How does a binder grip a mostly helical surface where aromatic and aliphatic side chains lie among charged ones? It must cover the oily patches without stranding a charge. The target here is an ANTAR domain-containing protein from Mycobacterium, and the binder is a nanobody, numbered sequentially along its chain. All structures and binding outcomes are computed, not measured.

Target sequence: MRAVAAVVDSRAAIEQAKGVLMLVYGLTAERAFDVLVWRSQETNIKVRELAQRLLAELSAVDIPGPARETVDYLLLTLDERVT

Starting nanobody: QVQLVETGGGLVQAGGSLRLSCAASGRFLDLFSIAWFRQAPGTEREFVALINFQDRIYYADSVKGRFVISRDNDKNMAYLQMNSLKSEDTAIYYCGAALLWIGSVSYLRDRIQYWGQGTQVTVSS

Here is the predicted structure of the unmutated complex.
Amino acid sequence: MRAVAAVVDSRAAIEQAKGVLMLVYGLTAERAFDVLVWRSQETNIKVRELAQRLLAELSAVDIPGPARETVDYLLLTLDERVT
Amino acid sequence: QVQLVETGGGLVQAGGSLRLSCAASGRFLDLFSIAWFRQAPGTEREFVALINFQDRIYYADSVKGRFVISRDNDKNMAYLQMNSLKSEDTAIYYCGAALLWIGSVSYLRDRIQYWGQGTQVTVSS
Repeated sequence: MRAVAAVVDSRAAIEQAKGVLMLVYGLTAERAFDVLVWRSQETNIKVRELAQRLLAELSAVDIPGPARETVDYLLLTLDERVT
Repeated sequence: QVQLVETGGGLVQAGGSLRLSCAASGRFLDLFSIAWFRQAPGTEREFVALINFQDRIYYADSVKGRFVISRDNDKNMAYLQMNSLKSEDTAIYYCGAALLWIGSVSYLRDRIQYWGQGTQVTVSS
């Protein structure tokens, strides 16, 4: 149903934004959410909307080559990793 | 919603030492980078020291080796130990806070979101 799908989409954006913050700043998921809450309180913009805006802007962010290569390597070797 | 209060300023003779404290209150304080800036009359606030939210430490060249920044997250305090003070260290010292700062210190002043009221340090020759 549309209302349920909209809630799921909004929740997905928050989880995706948290993942980005976790990667960039080395935060736990809980601390990444705290960052979004802080920005929400400072701006009076809902957390879900901030997450959506962040994700929309990320397509323009250029990732340095060494970081890309690291992710490529990790992704392609997940089946080989020990513990 | 973050408040910062500096203490520990005063009058000191050249070659002496002072320790400045910055008491922070508010939410999410461990996610903030804390910096010290100083301002002499007729000048812009200049960077002195930074301890970022990951405990990485940076100093201005003019104070390196003489000043030591630290923080105590349990007490929400940051400190600036100032040794071998010179007359040119005379200024109002401000602590400032920026969320998650990992960028260059060159742009830090414009990204400080909260400032304290400042504490005067005067070094007599």

Problem: The nanobody's F28 in CDR1 lies against target D34 and W38, and its L99 in CDR3 also meets W38. Does F28→D + L99→Y cost any predicted binding?

Solution: Yes, binding is lost, and no reliable pose emerges. Aspartate may be repelled by target D34, or tyrosine may crowd W38.

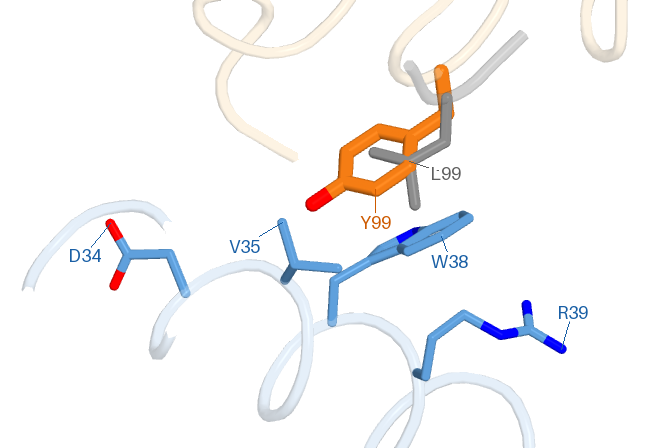
L99→Y near target V35, W38 and R39, with the old side chain gray, the new one orange and target residues blue. Here and below, any dashes link polar atoms that lie close in one sampled model; the description keeps to bonds found in a majority of the models.

Problem: F28 covers target D34 and W38, while I102 in CDR3 touches target Y25. Is predicted binding lower or higher after F28→Y + I102→M?

Solution: Neither; it is essentially the same. Both new residues keep those contacts, probably because a ring replaces a ring and methionine remains hydrophobic.

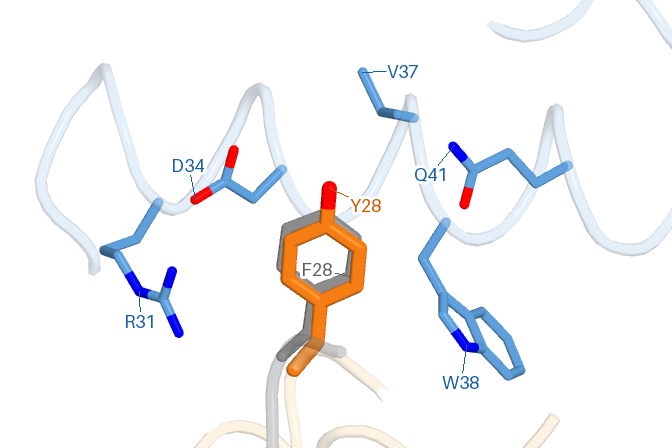
F28→Y beside target D34 and W38.

Problem: The nanobody's R27 in CDR1 grazes target Q41, and A98 in CDR3 has no steady contact. Would R27→S + A98→R be preferred for engaging the target?

Solution: Yes, it is predicted to bind better and becomes the current lead. S27 only brushes target W38 and R98 finds no steady partner, so contacts do not explain the gain.

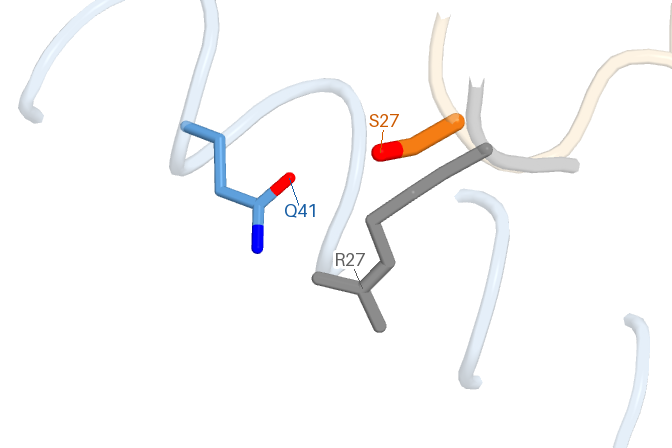
R27→S near target Q41.

Problem: In CDR1, F28 touches target D34, V37 and W38, D30 forms a salt bridge with target R31, and L31 meets target R31 and D34. Could F28→Y + D30→S + L31→P tighten the modelled hold?

Solution: No, it is far looser, with no dependable pose. Y28 was tolerated earlier, so suspicion falls on losing the charge pair or on proline distorting the loop.

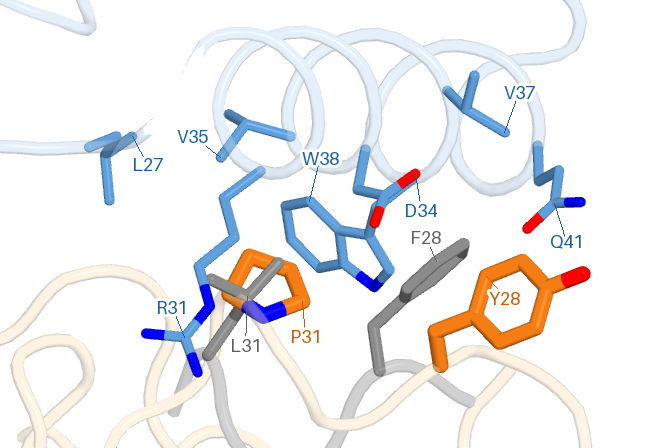
L31→P and F28→Y facing target R31, D34 and W38.

Problem: Neither L29 in CDR1 nor Y58 in CDR2 steadily touches the target. Does L29→I + Y58→N cost any predicted binding?

Solution: No, it gains binding and becomes the current lead. Neither new residue makes steady contact, so the effect may be indirect.

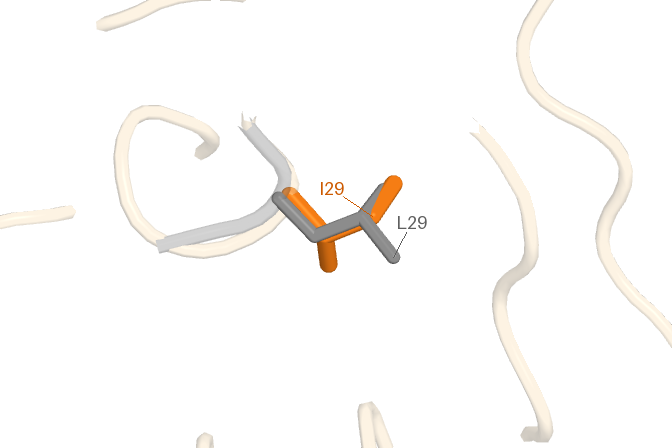
L29→I, with no target residue close enough to draw.

Problem: The nanobody's L31 meets target R31, D34 and V35. In CDR2, F53 rests on target Y25 and L27, and Q54 hydrogen-bonds to the Y25 backbone. Is predicted binding lower or higher after L31→F + F53→Y + Q54→F?

Solution: Much lower. F31 and Y53 keep the old contacts, and Y53 adds a bond to the Y25 backbone, but F54 merely grazes target G26. F28 also loses target D34 and V37, suggesting that the added bulk shifts the fit.

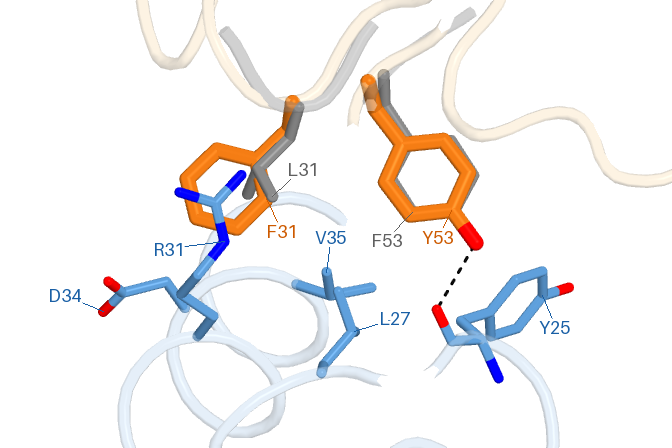
L31→F and F53→Y against target Y25, L27, R31 and D34.

Problem: F28 spans target D34, V37 and W38, while I102 covers target V24 and Y25. Would F28→I + I102→A be preferred to the current lead?

Solution: No; neither is predicted to bind better. I28 keeps only W38, A102 just brushes Y25, and the nanobody's L31 loses target D34. The lost contacts appear dispensable.

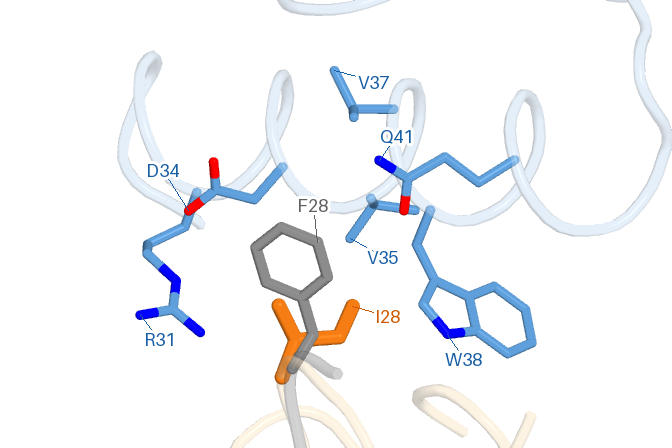
F28→I near target D34, V37 and W38.

Problem: F32 in CDR1 lies against target W38, and L100 in CDR3 nestles among target Y25, L27 and V35. Could F32→L + L100→R give a tighter predicted hold?

Solution: No, a far looser one, without a credible pose. Pushing a charge into a hydrophobic patch is probably costly, as may be removing the ring beside W38.

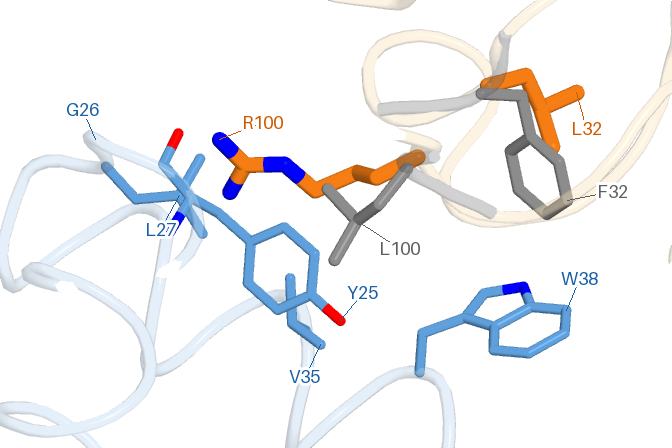
L100→R and F32→L laid onto the earlier pose, near target Y25, L27, V35 and W38.

Problem: F53 and L100 both cover target Y25 and L27, with L100 also reaching V35. Does F53→D + L100→G cost any predicted binding?

Solution: Yes, a great deal, and the pose becomes uncertain. Neither aspartate nor glycine offers much nonpolar surface, likely leaving this patch uncovered.

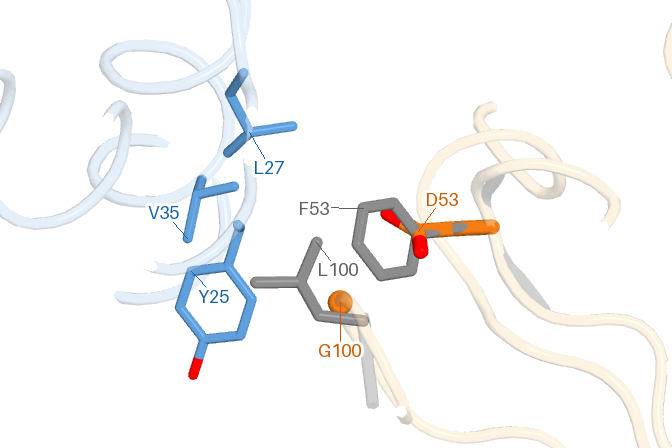
L100→G and F53→D laid onto the earlier pose, near target Y25, L27 and V35.

Problem: F28 contacts target D34, V37 and W38, I102 contacts target V24 and Y25, and R109 in CDR3 has no steady partner. Is predicted binding lower or higher after F28→I + I102→A + R109→A?

Solution: Essentially the same. Contacts thin just as they did with the first two replacements alone, and A109 stays unengaged, so that arginine seems to matter little.

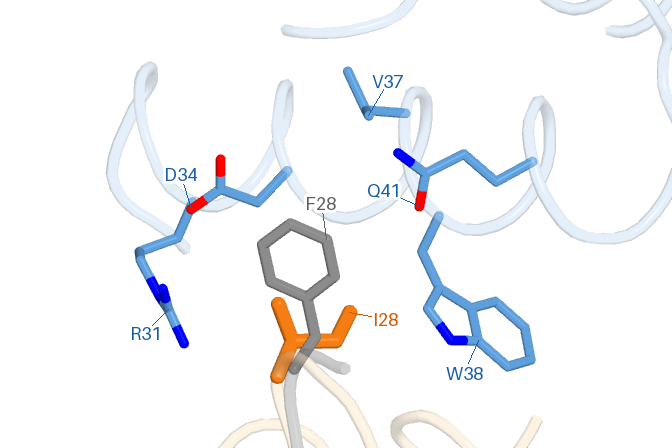
F28→I beside target V37 and W38.

Problem: The nanobody's S27 skims target W38 and Q41, while Y114 in CDR3 leans on W38 and hydrogen-bonds to target E42. Would S27→E + Y114→N be preferred to the current lead?

Solution: No; the two are predicted to bind about equally. E27 hydrogen-bonds to Q41 and N114 makes no steady contact. Either the new bond compensates or Y114 contributes modestly.

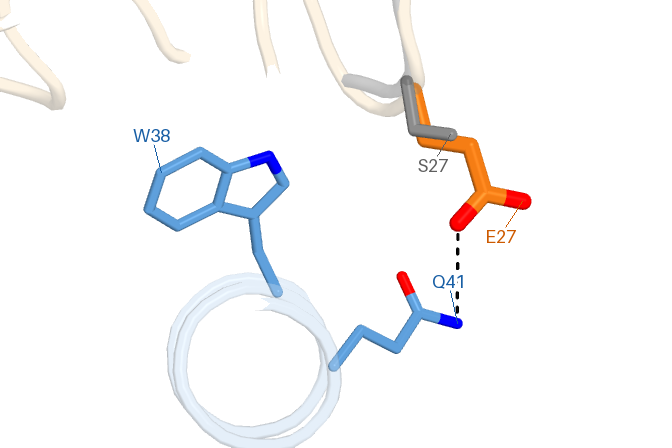
S27→E near target W38 and Q41.

Problem: F32 and Y114 both touch target W38, and Y114 bonds to target E42. Could F32→S + Y114→D tighten the modelled hold?

Solution: No, it loosens greatly. S32 hardly reaches W38, D114 disengages, and L100 loses target L27. Since losing Y114 was tolerated before, the missing F32 ring is a likely cause, though aspartate near E42 could also hurt.

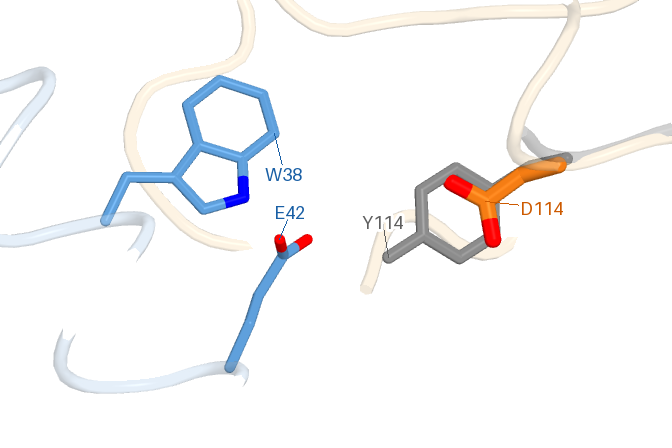
Y114→D near target W38 and E42.

Problem: L100 reaches target Y25, L27 and V35, and I102 reaches target V24 and Y25. Does L100→V + I102→V cost any predicted binding?

Solution: No cost; binding holds. Each valine touches only Y25, suggesting that smaller hydrophobic side chains suffice here.

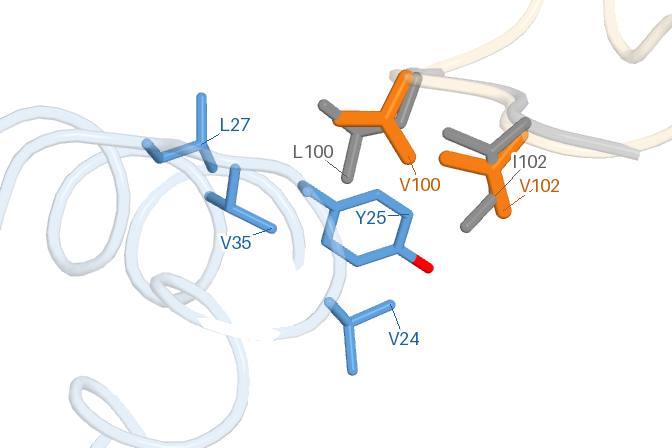
L100→V and I102→V facing target V24, Y25, L27 and V35.

Problem: F32 presses against target W38, while Y114 engages target W38 and E42. Is predicted binding lower or higher after F32→Y + Y114→A?

Solution: Much lower. Y32 hydrogen-bonds to W38 instead of lying against it, and A114 makes no steady contact. Position 32 may suit a purely nonpolar ring, although Y114's loss could contribute.

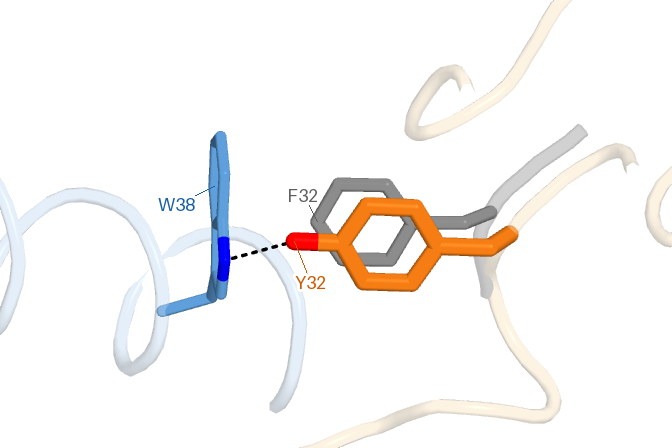
F32→Y beside target W38.

Problem: The nanobody's S27 skims target W38 and Q41, its L31 meets target R31, D34 and V35, and its F32 contacts W38. Would S27→Y + L31→I + F32→Y be preferred?

Solution: No, the current lead is predicted to bind far better. Y27 grazes W38, I31 shifts onto it, and Y32 touches it while hydrogen-bonding to W38 and target E42. The nanobody's V2 gains W38 and F28 loses target V37. The new contacts may reflect a poorer seating of CDR1.

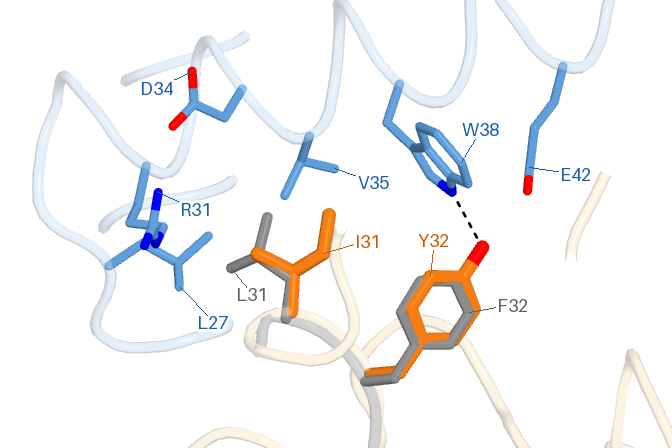
L31→I and F32→Y near target R31, D34, W38 and E42.

Problem: F28 covers target D34, V37 and W38, Q54 bonds to the backbone of target Y25, and W101 in CDR3 lacks steady contact. Could F28→I + Q54→N + W101→F give a tighter predicted hold?

Solution: Yes, a tighter hold, and this becomes the current lead. I28 keeps D34 and W38, N54 disengages, F101 brushes Y25, and the nanobody's L31 loses D34. These contacts do not explain the gain, and no replacement can be credited alone.

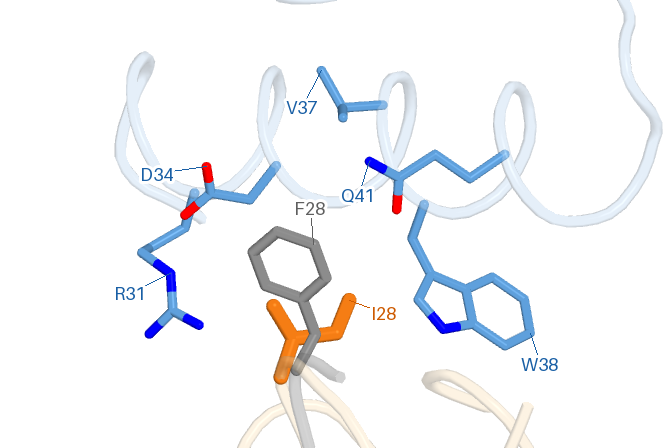
F28→I against target D34 and W38.

That round yields the best design, carrying R27→S + F28→I + L29→I + Q54→N + Y58→N + A98→R + W101→F. It is predicted to bind far better than the start, with a moderately confident interface.

Final nanobody: QVQLVETGGGLVQAGGSLRLSCAASGSIIDLFSIAWFRQAPGTEREFVALINFNDRINYADSVKGRFVISRDNDKNMAYLQMNSLKSEDTAIYYCGARLLFIGSVSYLRDRIQYWGQGTQVTVSS

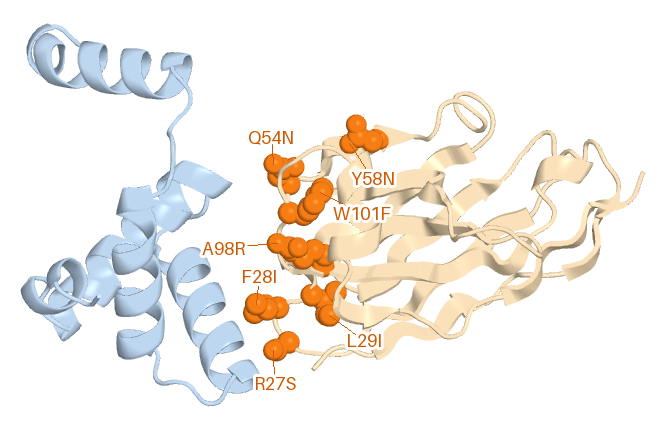
The final complex, with the target pale blue, the nanobody pale orange and side chains differing from the start as orange spheres.

So what does this target want? The predictions favor hydrophobic cover over two patches. Target W38 is surrounded by the nanobody's I28, F32, L99 and Y114. Target V24, Y25, L27 and V35 are covered by its F53, L100 and I102. Between the patches, nanobody D30 pairs with target R31, which nanobody L31 also touches.

The predictions favor keeping phenylalanine at nanobody positions 32 and 53, leucine at 31 and 99, and the acid at 30. Every variant altering one of these fared worse, though always with other replacements present. Position 100 accepts leucine or valine, 28 accepts phenylalanine, tyrosine or isoleucine, and 102 and 114 tolerate smaller residues. Avoid placing charges against either patch, glycine at 100 or proline at 31, and do not assume that an extra hydrogen bond improves predicted binding.